The binder covers a surface made mostly of β-strands on the putative rho GDP-dissociation inhibitor 2 of Dictyostelium, where aromatic side chains lie among charged ones. It is a nanobody, and it meets one strand with its CDR2 loop and part of its framework while CDR3 reaches across to the aromatic patch. All structures and effects on binding described here are computed, not measured, and may be mistaken.

Target sequence: MINHNIISFKKFEAIFEQRPGGLELNMPIEIGSNNVDLTSKPFNIKGGSHYKVKIGYMASEPITDLICQIHTFRKSTPYGRDTQKVGDICANTNDLEFDFPKFGWEQASTQSSSMGDYTIKMYFKGNGNQDLATFFYSFNVAPDWENALPIN

Starting nanobody: QVQLVESGGGLVQAGGSLRLSCAASGLTFSINAMGWFRQAPGKEREFVAAIFSDGGTDYADSVKGRFTISRDNSKNTQYLQMNSLKPEDTAVYYCAARQKSPGGIGFGPIYWGQGTQVTVSS

The two are predicted to dock like this:
Amino acid sequence: MINHNIISFKKFEAIFEQRPGGLELNMPIEIGSNNVDLTSKPFNIKGGSHYKVKIGYMASEPITDLICQIHTFRKSTPYGRDTQKVGDICANTNDLEFDFPKFGWEQASTQSSSMGDYTIKMYFKGNGNQDLATFFYSFNVAPDWENALPIN
Amino acid sequence: QVQLVESGGGLVQAGGSLRLSCAASGLTFSINAMGWFRQAPGKEREFVAAIFSDGGTDYADSVKGRFTISRDNSKNTQYLQMNSLKPEDTAVYYCAARQKSPGGIGFGPIYWGQGTQVTVSS
């Protein structure tokens, strides 16, 4: 019996257009897991910053019509929901990347009412809408890089 | 200028139904989500229901199975069908709409309506 995750995660990066101390933020993850939860170690984003997320993964089997459903929460309240299409994935592909957003940058809001804690829950589905993997992470949006709000 | 206008609130007996409407006007941008929040006296505003641009919905546990959110994309109008109403549902109900962000995802500005009163008597 193959002990398999059709999708296995390898890497999480947050990438910033401008950031003091470095443009890349890498977070350790359990390599080979198809269920990653980084919500206990949120990272900071300055309001108004342009950023993106890159998630490295492997596919052990072919995947037809891979999508990622993305649920955004602010302090446990549903805040947004999107779907990003990935497409078909060949078997035994070891160096895949999922970019969020798919193209360009996302921009954190500068509005004071939009500051605070965010959680992103990603649900990867394929092969006739089968649940294949999950990837969760959290971040805080603050007026500057050093003054992130506490996580509650 | 963007405006969200709620309608359909009122007084209803427990077990009854109401249908709230929220029409958005003045939109120059795409909407990621529309939804409803409510606030009872002395309590914090709480999430009730949302409908997203992909057609997905989400509900607070306290209303799941009783409330149904829907949207008419051509009119930028959302509806909240509230069935089996309970006194605990008494609150001011606020419509909300959230703009898509530049990356096409969920971090854009949020707009609020002025609210409509729903009162459920026993």

Numbering runs sequentially along each chain and follows no antibody scheme. Every substitution is in the binder, and each step is made on and compared with the reference, the best design so far.

## Step 1: D54Y

What happens when D54Y puts an aromatic ring in place of an acid in CDR2?

Prediction: The variant is a poorer predicted binder than the starting design. Binder D54 forms a salt bridge with target R81, which a neutral tyrosine cannot do. Losing that pairing may be the cost, although the variant cannot be placed reliably on the target.

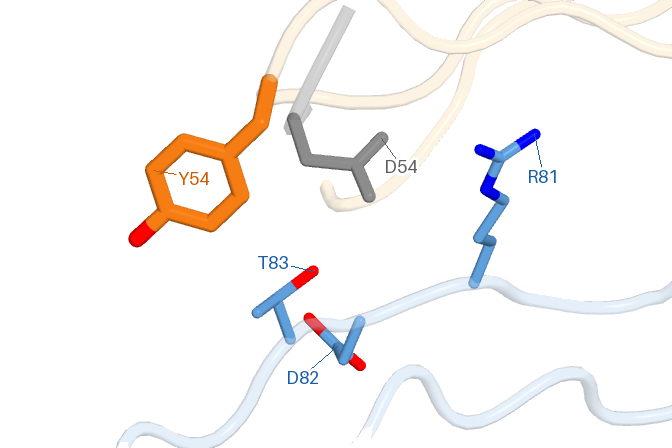
D54Y overlaid on the reference pose near target R81, D82 and T83, with the old side chain gray, the new one orange and target residues blue. Dashes in these pictures mark polar contacts in a single prediction; the text counts only contacts that most of the models share.

## Step 2: R98S

How does the design respond to R98S, which shortens a side chain at the start of CDR3?

Prediction: It underperforms in silico. Binder R98 lies against target Y79 and hydrogen-bonds to its backbone. Serine is probably too short for either role, but no dependable model of the complex emerges to confirm this.

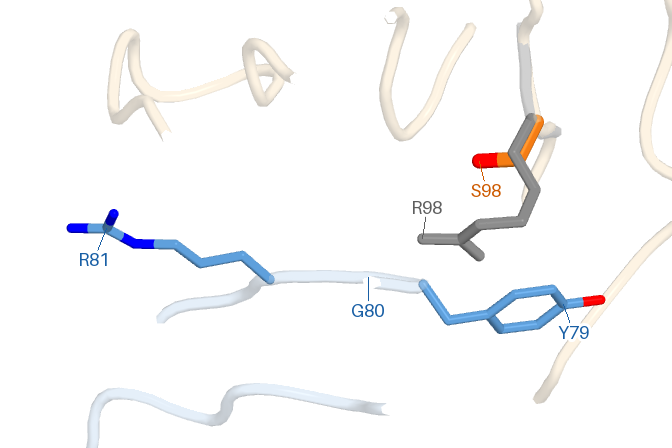
R98S overlaid on the reference pose, with target Y79, G80 and R81.

## Step 3: G56V

What does G56V do by adding a branched side chain to CDR2?

Prediction: The variant scores below the reference. Binder G56 only grazes target R81, and with valine the binding geometry is uncertain. The loop may need glycine's small size or flexibility, though so faint a contact does not settle the cause.

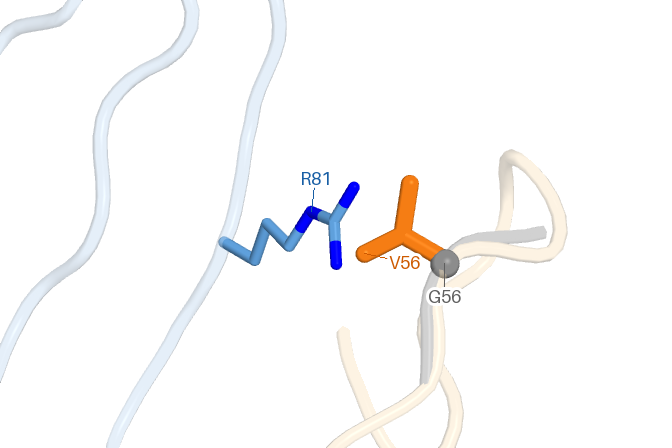
G56V overlaid on the reference pose beside target R81.

## Step 4: I105R

I105R trades a hydrophobic CDR3 side chain for a positive one. Which way does the design move?

Prediction: It is predicted to bind more weakly. Binder I105 rests against target D82, F100 and E106. The acids might seem to invite arginine, yet the variant finds no convincing placement. A compact nonpolar group against the ring of target F100 may matter more than matching nearby charges.

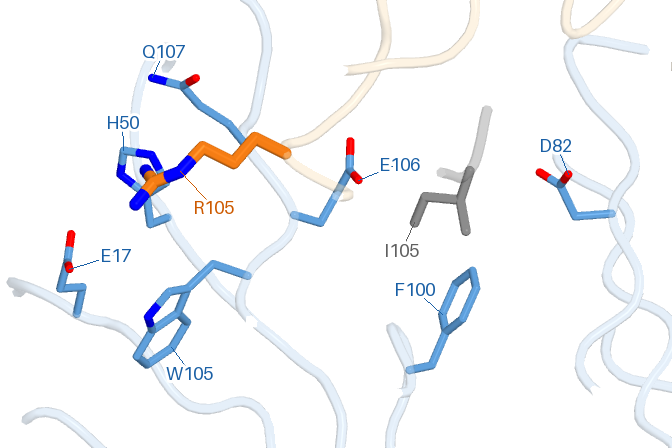
I105R overlaid on the reference pose, with target residues including D82, F100 and E106.

## Step 5: G106I

What follows when G106I gives a CDR3 glycine a bulky hydrophobic side chain?

Prediction: This variant outperforms the starting design in silico and becomes the reference. Binder G106 only brushes target Y79, whereas I106 sits against target F100 and E106 and hydrogen-bonds to the latter through its own backbone. Covering an aromatic ring with a nonpolar side chain plausibly helps.

Contacts also shift elsewhere. Binder F52 now meets target P78, binder D58 forms a salt bridge with target R81, and binder G103 makes a backbone-to-backbone hydrogen bond with target Q107. Meanwhile target E106 loses its hydrogen bond from binder S101 and its packing with binder I105, and binder F107 leaves target T72. The gain may reflect this whole rearrangement.

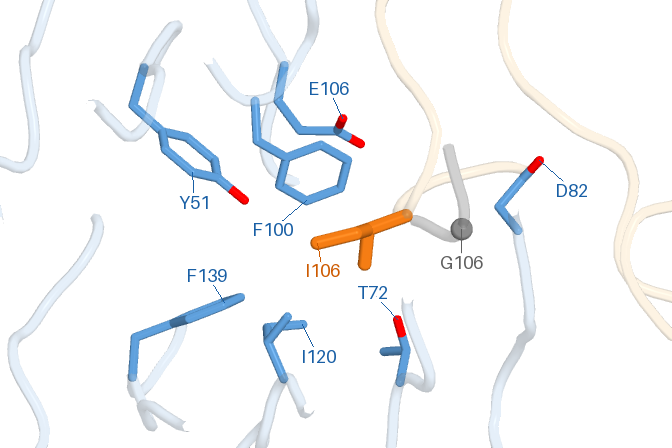
G106I among target residues including Y51, F100, E106 and F139.

## Step 6: F52G

With G106I carried forward, what is the effect of F52G, which removes a ring from CDR2?

Prediction: The design scores far below the reference. Binder F52 spans target P78, G80 and R81, and a flat ring suits the backbone left exposed at a glycine. Removing it probably takes away a major support, and the variant has no well-defined bound position.

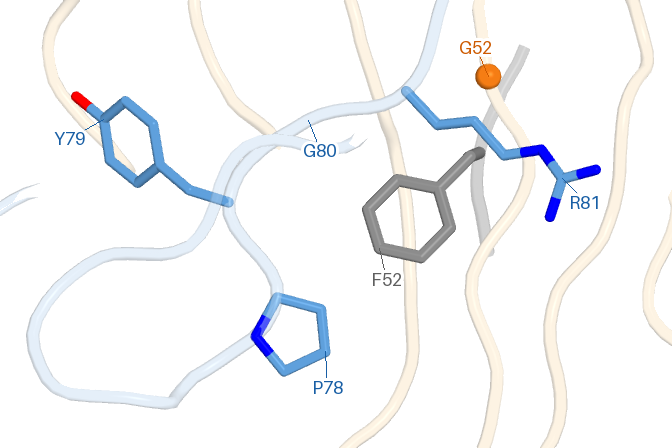
F52G beside target P78, Y79, G80 and R81.

## Step 7: G104S

How much difference does G104S make by adding a small hydroxyl side chain to CDR3?

Prediction: The result is a far better predicted binder, and it becomes the reference. Binder G104 hardly reaches target E106, but S104 hydrogen-bonds to it. A hydroxyl is a natural donor for a carboxylate, and the new bond appears to outweigh the loss of the backbone bond between binder G103 and target Q107.

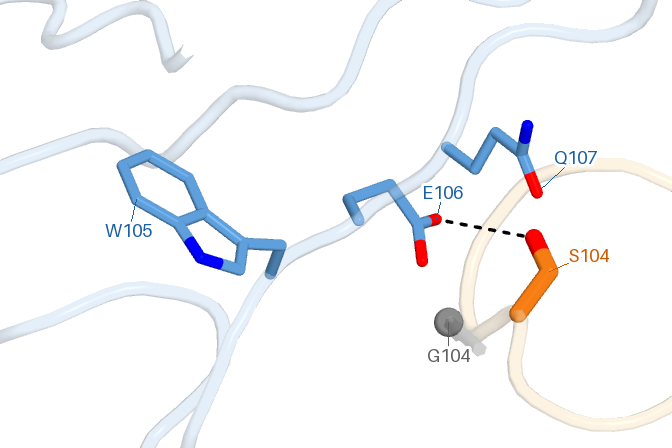
G104S with target W105, E106 and Q107.

## Step 8: R98I

The reference now carries G104S/G106I. How does it fare when R98I replaces arginine with a nonpolar side chain?

Prediction: It is predicted to bind much more weakly. Isoleucine still lies against target Y79 but loses arginine's hydrogen bond to that residue's backbone. Binder D54 gains a salt bridge with target R81 and binder I106 reaches target Y118, without making up the difference. Together with R98S, this suggests that the hydrogen bond matters and packing alone is insufficient.

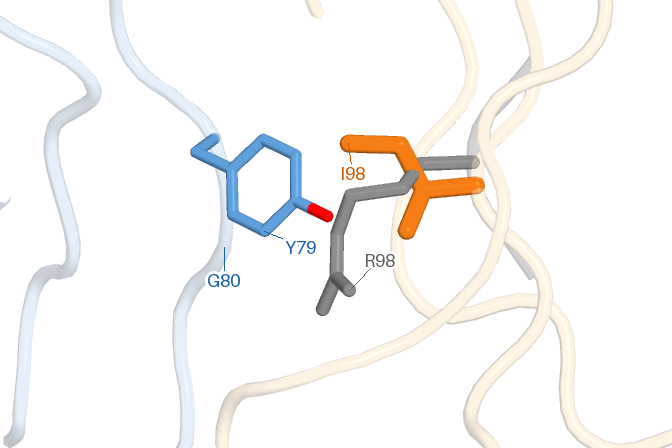
R98I next to target Y79 and G80.

## Step 9: I110E

What comes of I110E, which introduces an acid late in CDR3?

Prediction: The variant underperforms by a wide margin in silico. Binder I110 leans on target Y79. Glutamate hydrogen-bonds to that tyrosine instead, and the backbone of binder G108 loses its own bond to it. The new polar contact seems a poor exchange for nonpolar cover of the ring and an existing backbone bond.

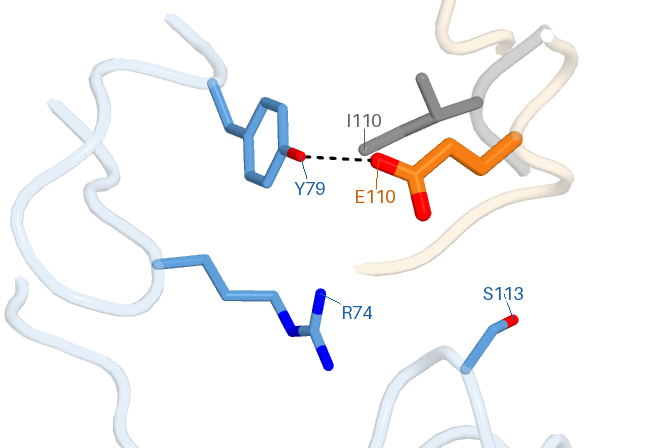
I110E with target R74, Y79 and S113.

## Step 10: I110R

And what does the opposite charge, I110R, do at the same position?

Prediction: This is also a far poorer predicted binder than the reference. The complex is too uncertain to show what replaces isoleucine's contact with target Y79. Since both charges do badly, the position probably favors a hydrophobic side chain.

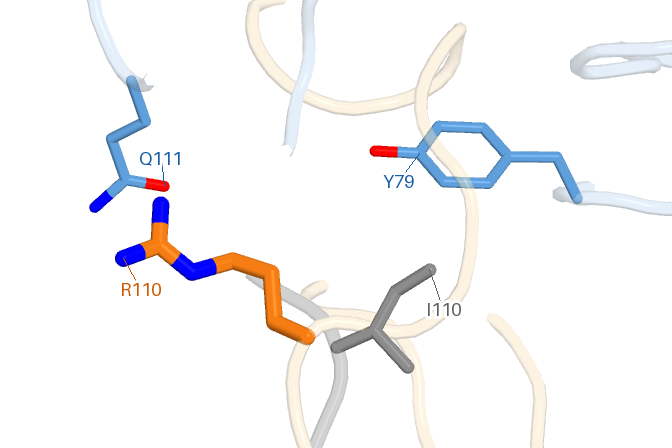
I110R overlaid on the reference pose near target Y79 and Q111.

## Step 11: F52G

How does F52G play out now that the reference includes G104S?

Prediction: Again it scores far below the reference. The ring's contacts with target P78, G80 and R81 disappear, and glycine makes no lasting contact of its own. The added hydrogen bond in CDR3 apparently does not make this part of CDR2 dispensable.

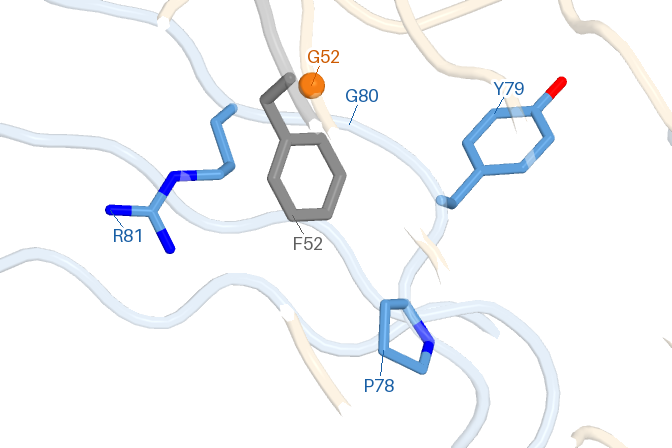
F52G alongside the target stretch from P78 to R81.

## Step 12: A33K

What happens when A33K places a long, positive side chain in CDR1?

Prediction: Binding is predicted to be much weaker. Binder A33 makes only glancing contact with target Y79, and the lysine variant cannot be positioned with confidence. Crowding or a buried charge could be responsible, but the contacts do not establish either.

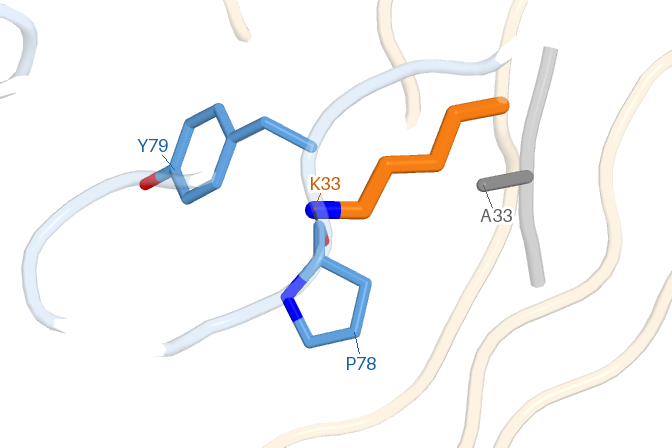
A33K near target P78 and Y79.

## Step 13: S104D

S104D exchanges a CDR3 hydroxyl for a carboxylate. How does that compare?

Prediction: The variant falls far short of the reference in silico. Serine's hydrogen bond to target E106 is gone, and aspartate scarcely meets that residue, as might be expected of two negative groups. Binder G108 also loses its backbone bond to target Y79, while binder I106 gains contact with target Y118. Of glycine, serine and aspartate, the favored residue is the one whose side chain can donate a hydrogen bond.

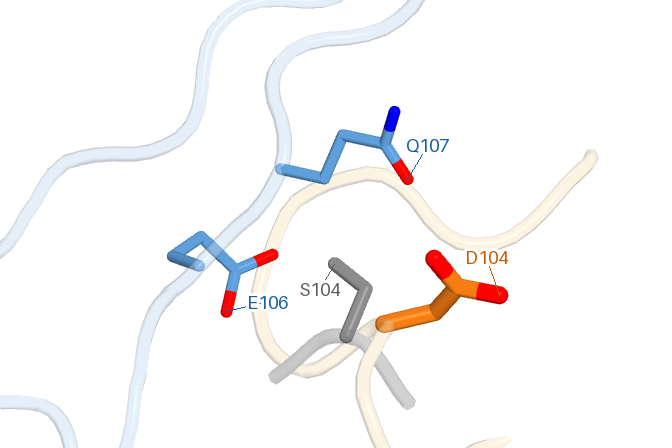
S104D beside target E106 and Q107.

## Step 14: R98P

What is the effect of R98P, which constrains the backbone at the base of CDR3?

Prediction: It yields a much poorer predicted binder, with no trustworthy bound arrangement. Like serine and isoleucine, proline is unlikely to replace arginine's long reach to the backbone of target Y79. It may also distort the start of the loop.

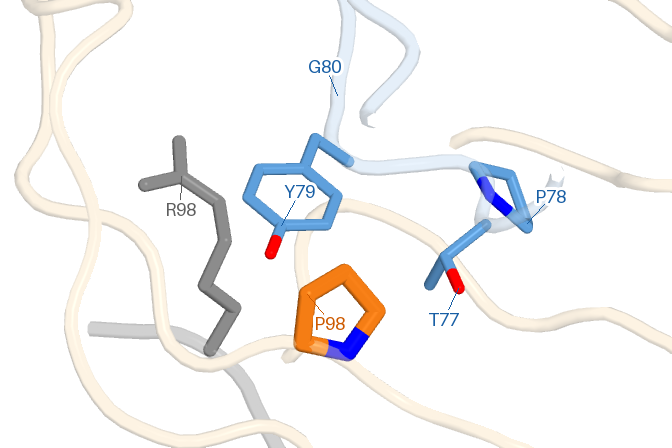
R98P with target T77, P78, Y79 and G80.

## Step 15: D54S

How does D54S fare, keeping this CDR2 position small and polar but removing its charge?

Prediction: It scores far below the reference. Here binder D54 lies against target R81 without the salt bridge seen at the start, and the serine variant's placement is unresolved. Both a large and a small neutral replacement lose ground, which suggests that a negative charge near this arginine is useful even so.

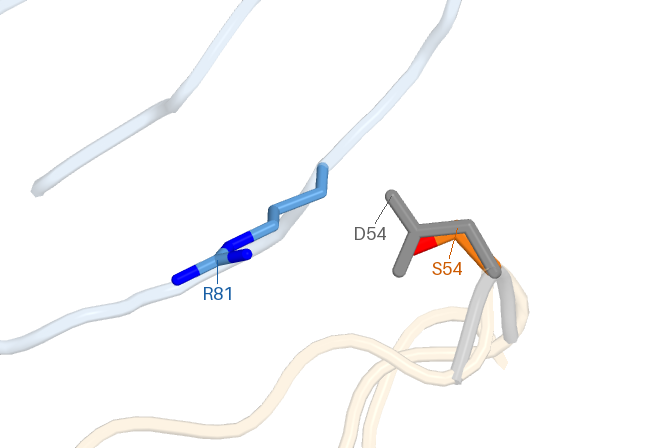
D54S overlaid on the reference pose next to target R81.

## Step 16: P109A

What follows from P109A, which removes a proline ring from CDR3?

Prediction: The variant is predicted to bind more weakly. Binder P109 just skims target Q111, and alanine keeps no consistent contact. So small a change at the interface explains little, and proline may instead help to shape the loop.

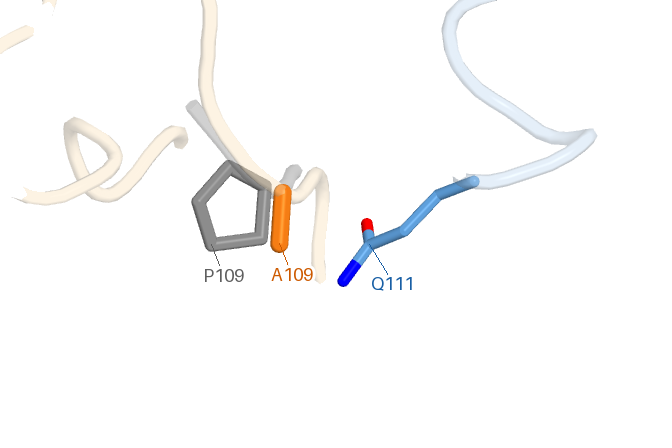
P109A near target Q111.

## Step 17: F52Y

What does F52Y do by adding a hydroxyl to the CDR2 ring?

Prediction: It underperforms the reference in silico. Tyrosine keeps the contacts with target G80 and R81 but loses the one with target P78, perhaps because accommodating the hydroxyl shifts the ring. The penalty is smaller than for glycine, consistent with the ring still doing part of its job.

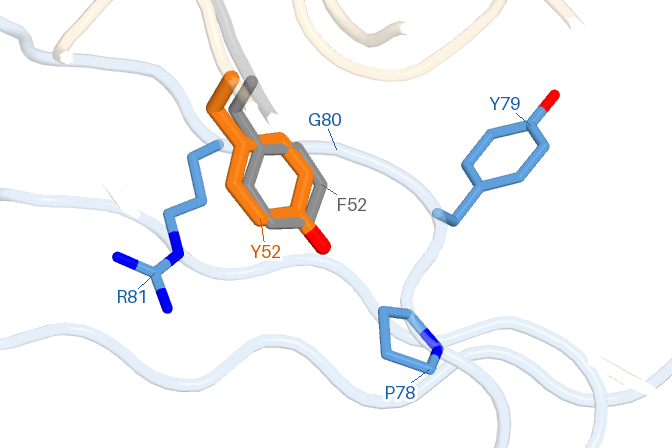
F52Y against target P78, Y79, G80 and R81.

## What this target wants from a binder

The best design carries G104S/G106I. It is a far better predicted binder than the starting nanobody, and its interface is modelled with moderate confidence.

Final nanobody: QVQLVESGGGLVQAGGSLRLSCAASGLTFSINAMGWFRQAPGKEREFVAAIFSDGGTDYADSVKGRFTISRDNSKNTQYLQMNSLKPEDTAVYYCAARQKSPGSIIFGPIYWGQGTQVTVSS

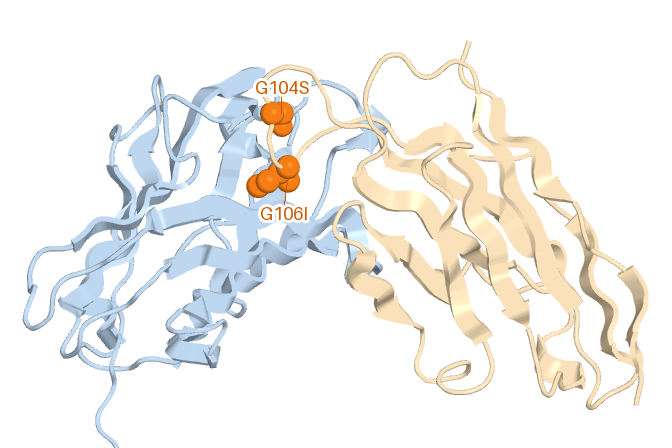
The whole final complex, with the target pale blue, the binder pale orange and the side chains changed by G104S/G106I as orange spheres.

Along the target strand from T77 to D82, the predictions favor close packing supported by specific polar contacts. Binder F37 and F47 rest on target T77, and phenylalanine is preferred at binder position 52 to cover target P78, G80 and R81. Aspartate is favored at binder position 54 beside target R81, while binder K100 pairs with target D82. Target Y79 is held by the long side chain of binder R98, the backbone of binder G108 and the nonpolar binder I110.

At the aromatic patch, the predictions favor a hydrophobic CDR3 segment next to a small hydrogen-bond donor. Binder I105 and I106 cover target F100, and their backbones join binder S104 in bonding to target E106. Binder F107 nestles among target residues including Y51, Y118, F139 and V141, although no step tests it, binder K100 or the framework contacts.

The predictions disfavor charge at binder position 110, arginine at 105, an acid at 104, and the larger side chains tried at 33 and 56. They also argue against giving up binder F52, D54, R98 or P109. Both gains come from giving a CDR3 glycine that makes little contact a side chain suited to the target surface beside it.